# Editing a minibinder against a RelE/ParE family toxin

The starting design is an 82-residue minibinder that lays two helices and a trailing loop against its target, a type II toxin-antitoxin system RelE/ParE family toxin from Bacteroidota.

Target sequence: MIRLLKAYRDYFWKFYHALPESVKEKIDYVFEIMLISDQVPKKFFKHLENGIYEIRVERGGNIYRIFCFFDKNSLVILLHGIQKRG

Starting binder: PSVLTLFLIVIPEFILGAGPQKMINTINKMIKKTKSPRVRKLGKKLLKAVQNGSSKEEIEEVIDEIVEAMYEEGFFDENSDN

Predicted structure:
Amino acid sequence: MIRLLKAYRDYFWKFYHALPESVKEKIDYVFEIMLISDQVPKKFFKHLENGIYEIRVERGGNIYRIFCFFDKNSLVILLHGIQKRG
Amino acid sequence: PSVLTLFLIVIPEFILGAGPQKMINTINKMIKKTKSPRVRKLGKKLLKAVQNGSSKEEIEEVIDEIVEAMYEEGFFDENSDN
Repeated sequence: MIRLLKAYRDYFWKFYHALPESVKEKIDYVFEIMLISDQVPKKFFKHLENGIYEIRVERGGNIYRIFCFFDKNSLVILLHGIQKRG
Repeated sequence: PSVLTLFLIVIPEFILGAGPQKMINTINKMIKKTKSPRVRKLGKKLLKAVQNGSSKEEIEEVIDEIVEAMYEEGFFDENSDN
């Protein structure tokens, strides 16, 4: 594994554990790519500003937005959002 | 950058210990840009806590208040102007 996964406080954990299993599986898949790969497909990963990134996961008519930053060799999850596709 | 993005920048500045002046600058931009009275009030509370050298725990409590306000007011919705 190239990187470690961390979360700021418990915001991400509370969000993640309340999700349907199929959504959790998709997020896990994207996280695995982020932690192992040197290059991540742009459809999953977007730079916002000043080192802030957004991981986007589409599943079941929703877009799950996961905001993060890198601290040395760690991916640190900050916060999250859900956008319903309309 | 959006109000949400400015707030998201404050959190790493706090975690990494970038120094109070960097946080103050980012918080002031957030306060100026937001159209939300609740977020502006809480942003000023965070600004004062940083300026006064408040403890890590006190600053985290204000960050939590802002997170709650932003979720409740829909800042994480894609088309938010907040």

Every structure and binding outcome here is computed, and none is measured.

The binder's first helix presents L4, L8, I9, I11, P12, I15 and L16 to a largely hydrophobic strand surface that includes the target's I52, F67, F69, L78 and L79. On its fourth helix, E60 and D64 form salt bridges with target R9, while V67 and Y71 meet target L79. The binder's loop residues F76 and E78 then reach toward target R65 and Q83.

## Round 1: L8F

Binder L8, in the first helix, nestles among the target's I52, F67, L78 and L79. Putting phenylalanine here is predicted to weaken binding sharply.

The ring keeps F67 and L79 and reaches H80, but loses I52 and L78. Binder I11 and P12 also come away from target L78. The larger side chain probably fits poorly and shifts the helix.

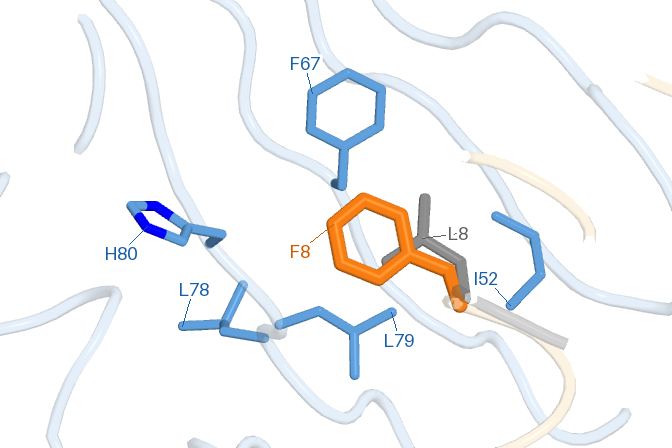
L8F beside target I52, F67, L78, L79 and H80, with the old side chain gray, the new one orange and target residues blue. Throughout, dashed lines are the polar contacts of just the one model drawn; the description keeps to bonds found in a majority of the models.

## Round 2: E65Q

Binder E65 sits in the fourth helix, with no lasting contact to the target. In the E65Q variant, predicted binding is about as strong as in the running best, which is still the starting design.

The glutamine finds no partner either, so the charge here seems to matter little.

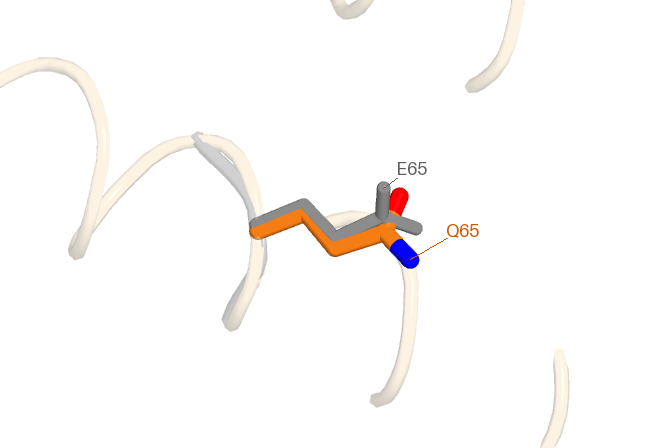
E65Q on the binder, with no target residue near enough to draw.

## Round 3: F14I

Binder F14 belongs to the first helix but does not consistently touch the target. The isoleucine variant is predicted to preserve affinity, and the running best stays put.

Isoleucine also stays off the target, though binder F7 now meets target L79. The aromatic ring itself appears dispensable.

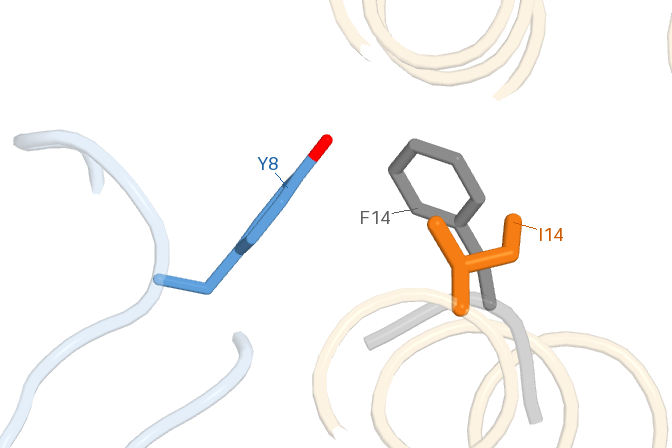
F14I with target Y8.

## Round 4: F14Q

The same noncontacting phenylalanine now becomes a polar glutamine. Honestly, this mutant looks like a big step backward in the prediction.

The binder can no longer be placed on the target with confidence. Lost side-chain contacts cannot explain that, since F14 has no steady ones. Given that isoleucine is tolerated, a hydrophobic residue here may support the binder's own fold.

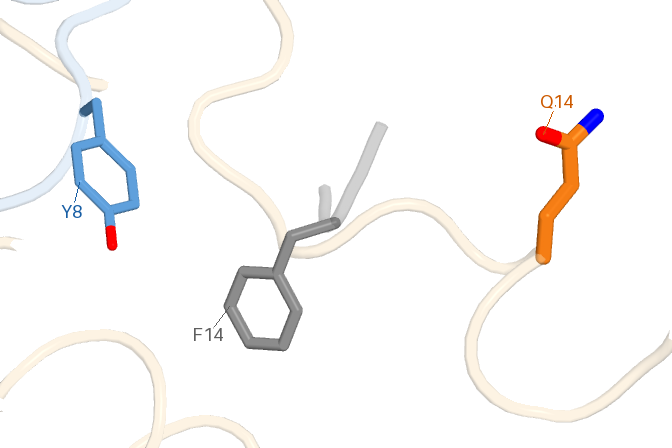
F14Q with target Y8, the variant overlaid on the earlier design's pose.

## Round 5: Y71S

Binder Y71, in the fourth helix, rests against target L79 and H80 and hydrogen-bonds to H80, including its backbone. After the change to serine, the predicted affinity is lower.

Serine holds no steady contact, and the first helix shifts, with binder L8 and I11 losing target L78. Serine keeps a hydroxyl but is likely too short to use it here, and it has no ring to cover L79.

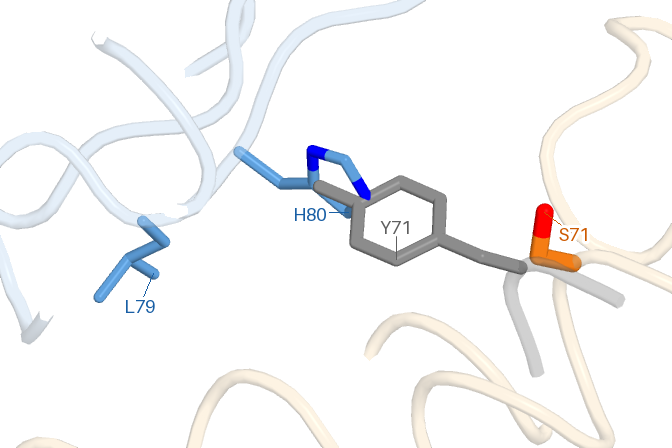
Y71S with target L79 and H80.

## Round 6: F14L

This edit puts leucine in place of binder F14, which stays clear of the target. It is predicted to leave binding about as it is, and is not kept.

Leucine makes no lasting target contact either. With both leucine and isoleucine tolerated and glutamine not, hydrophobicity seems to count for more than exact shape.

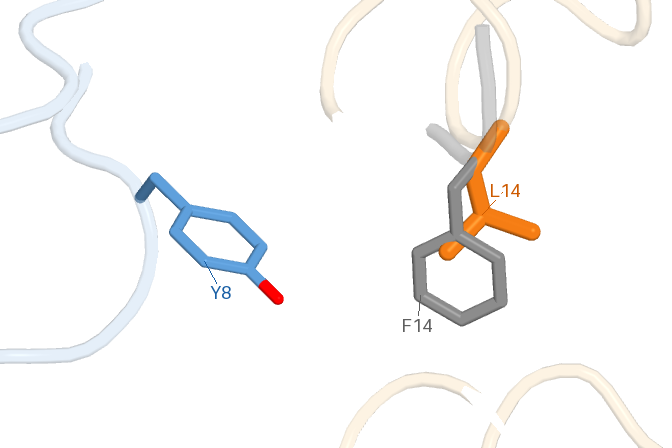
F14L with target Y8.

## Round 7: F76M

Binder F76, in the trailing loop, touches target F67, L79 and G81, and its backbone hydrogen-bonds to target R65. With methionine, the modelled bond with the target is stronger than in the running best, so F76M is carried forward.

Methionine keeps the backbone bond and L79, trading F67 and G81 for H80. Binder F7 also meets target L79, though that happened with F14I to no benefit. A flexible hydrophobic chain may settle here more easily than a rigid ring.

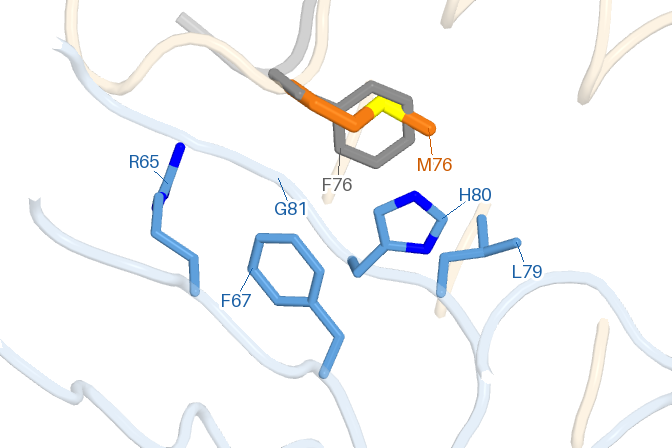
F76M among target R65, F67, L79, H80 and G81.

## Round 8: E78Q

In the running best, binder loop residue E78 forms a salt bridge with target R56, lies against R65 and hydrogen-bonds to Q83. The glutamine variant comes out as affinity-preserving in the prediction, and is not adopted.

Those contacts give way to a backbone hydrogen bond with R65. Meanwhile, binder D77 bonds to the backbone of target I82, and binder N79 to target R65. The loop seems able to compensate by rearranging.

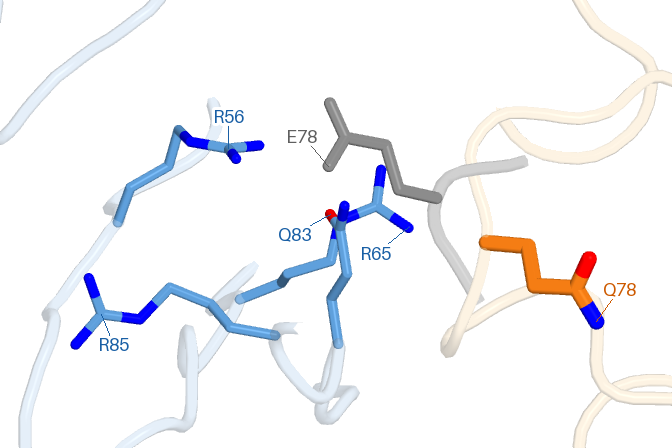
E78Q with target R56, R65, Q83 and R85.

## Round 9: L8S

Binder L8, still surrounded by target I52, F67, L78 and L79, becomes serine. As modelled, this looks like a major step backward.

No reliable binding pose emerges. A small polar residue probably leaves this hydrophobic hollow unfilled. Taken with L8F, the result suggests that the site needs both the right size and the right chemistry.

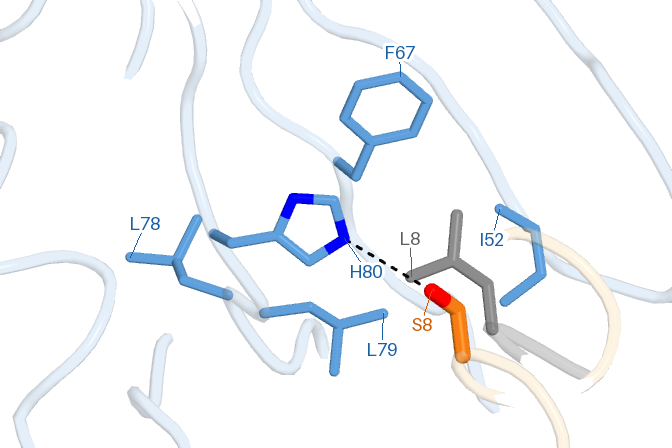
L8S with target I52, F67, L78, L79 and H80.

## Round 10: E78L

Binder E78, the partner of target R56, R65 and Q83, now becomes leucine. After this edit, the computed affinity is about the same, and the running best is unchanged.

The salt bridge and hydrogen bond disappear, and leucine leans on target R56, I63, R65 and Q83 instead. Nonpolar contact may offset the loss, or this position may simply contribute little.

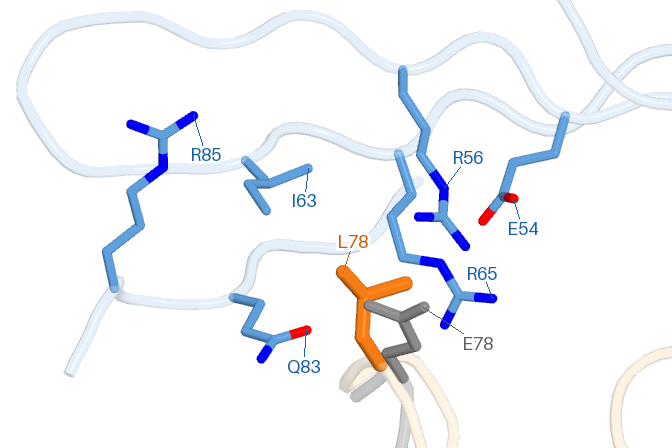
E78L with target E54, R56, I63, R65, Q83 and R85.

## Round 11: P12M

Binder P12 lies within the first helix, against target I52, F69 and L78. Methionine here is predicted to strengthen binding, and P12M joins F76M in the running best.

The new side chain keeps I52 and F69 but gives up L78. Elsewhere, binder I11 reaches target L79, and binder E60 and D64 engage target Y8. Proline lacks the backbone NH that a helix uses for hydrogen bonding, so replacing it may let the helix sit better while keeping this position hydrophobic.

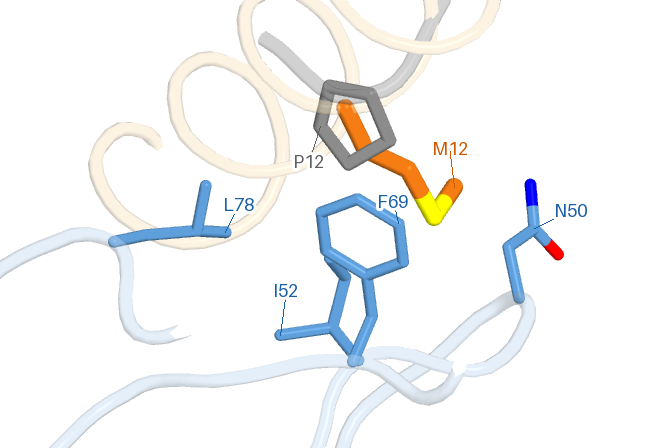
P12M with target N50, I52, F69 and L78.

## Round 12: V67L

Binder V67, in the fourth helix, touches target Y11 and L79. In the slightly bulkier leucine variant, binding is predicted to be weaker than in the running best.

Leucine retains both partners, and binder M76 gains target G81. However, binder F7 and I11 lose target L79, and binder E60 loses target Y8. The extra bulk may nudge neighbouring residues off the surface.

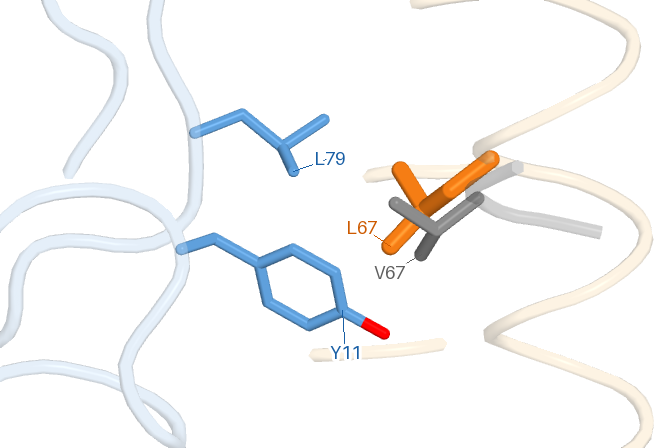
V67L with target Y11 and L79.

## Round 13: I9F

Binder I9, in the first helix, sits against target E49, N50 and I52. The prediction classes the phenylalanine variant as affinity-lowering.

The ring touches the same residues, so the contacts do not explain the drop. It may just fit less comfortably than isoleucine.

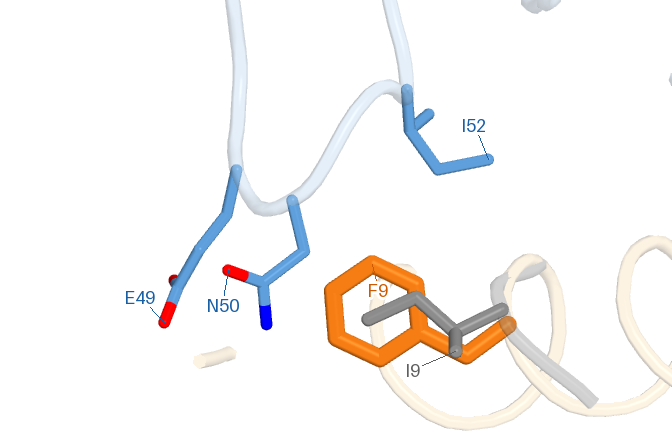
I9F with target E49, N50 and I52.

## Round 14: V67H

Binder V67, next to target Y11 and L79, now becomes histidine. Honestly, the modelled mutant looks like a step backward.

Histidine keeps Y11 but loses L79, and binder E60, I63 and D64 all let go of target Y8. Both larger replacements disturb nearby contacts, which suggests that space is tight. Histidine's polarity may also suit L79 poorly.

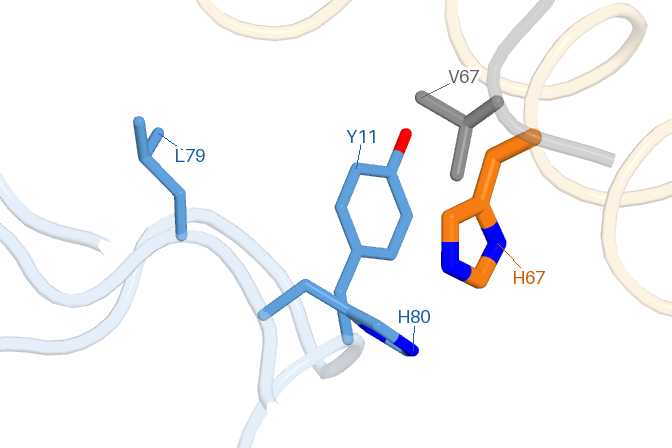
V67H with target Y11, L79 and H80.

## Round 15: D64F

Binder D64, in the fourth helix, hydrogen-bonds to target Y8 and Y11 and forms a salt bridge with target R9. After D64F, the expected affinity is about the same, so the aspartate stays.

Phenylalanine lies against R9 and Y11, and binder E60 picks up a hydrogen bond to target Y8, although binder I63 loses that tyrosine and F7 loses target L79. The ring's contacts and E60's new bond plausibly balance the losses.

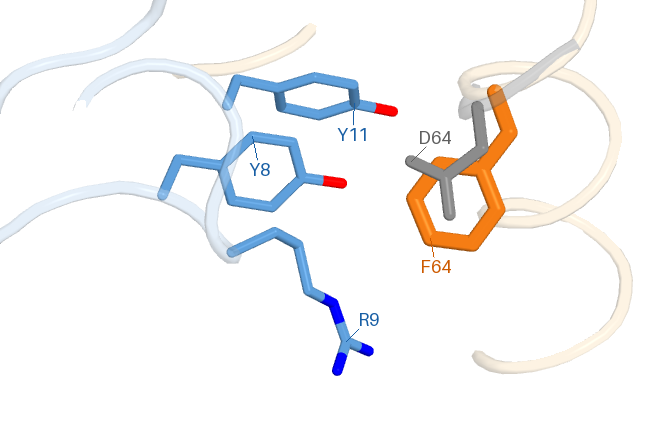
D64F with target Y8, R9 and Y11.

## Round 16: M76Q

Binder M76 now rests on target H80, with its backbone bonded to target R65. Changing it to glutamine is predicted to weaken binding.

Glutamine keeps no steady contact, not even the backbone bond. It is close to methionine in size, so polarity is the likely problem. Phenylalanine and methionine both seem to hold the loop down through hydrophobic contact.

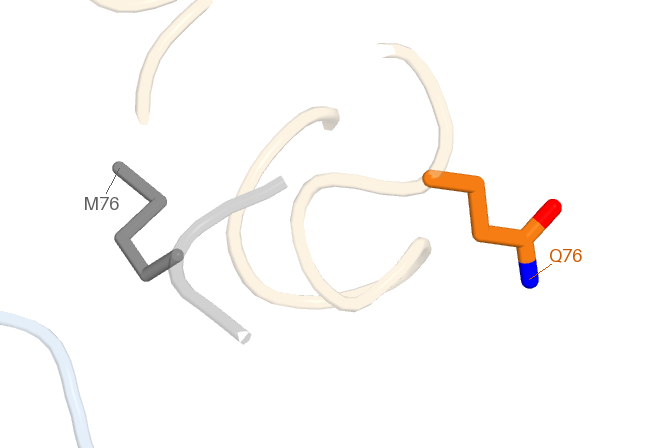
M76Q, with the old binder overlaid on the new pose and no target residue near enough to draw.

## Round 17: P1G

Binder P1, at the start of the chain, touches target E49. With glycine, predicted binding is about as strong as in the running best, and the edit is not kept.

Glycine hydrogen-bonds to E49 through its backbone, while binder M76 meets target G81 and binder E78 pairs with target R56. The chain end appears to accept either arrangement.

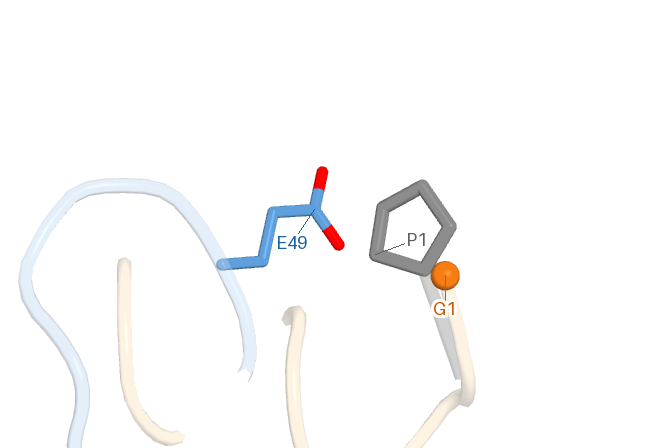
P1G with target E49.

## The final design: P12M and F76M

The best design overall carries P12M and F76M. It is predicted to bind far better than the start, with a confidently modelled interface.

Final binder: PSVLTLFLIVIMEFILGAGPQKMINTINKMIKKTKSPRVRKLGKKLLKAVQNGSSKEEIEEVIDEIVEAMYEEGFMDENSDN

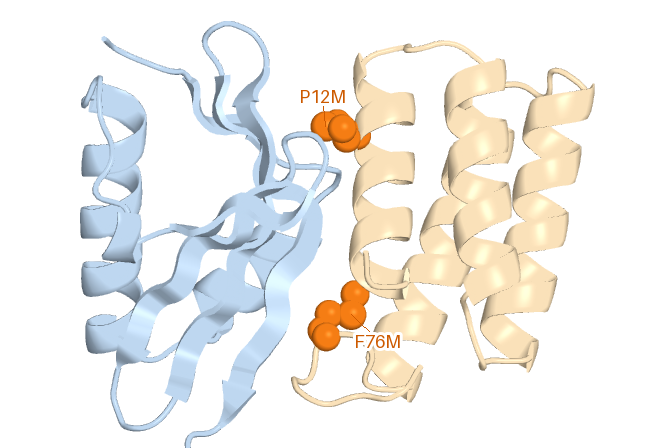
The final complex, with the target pale blue, the binder pale orange and the side chains changed from the start as orange spheres.

## What this target wants

The predictions favor a closely fitted hydrophobic helix over the target's I52, F67, F69, L78 and L79. On the binder, that means leucine at position 8, isoleucine over phenylalanine at 9, and methionine over proline at 12. They also favor a hydrophobic residue at 14, probably for the binder's own structure.

Around target Y11, L79 and H80, the preferred binder residues are a compact valine at 67, a tyrosine at 71 that can reach and hydrogen-bond to H80, and a flexible, nonpolar methionine at 76. Binder positions 1, 64, 65 and 78 tolerate the changes tried, even where a salt bridge is lost.

The changes to avoid, by these predictions, are extra bulk at binder positions 8, 9 and 67, serine at 8 or 71, and glutamine at 14 or 76.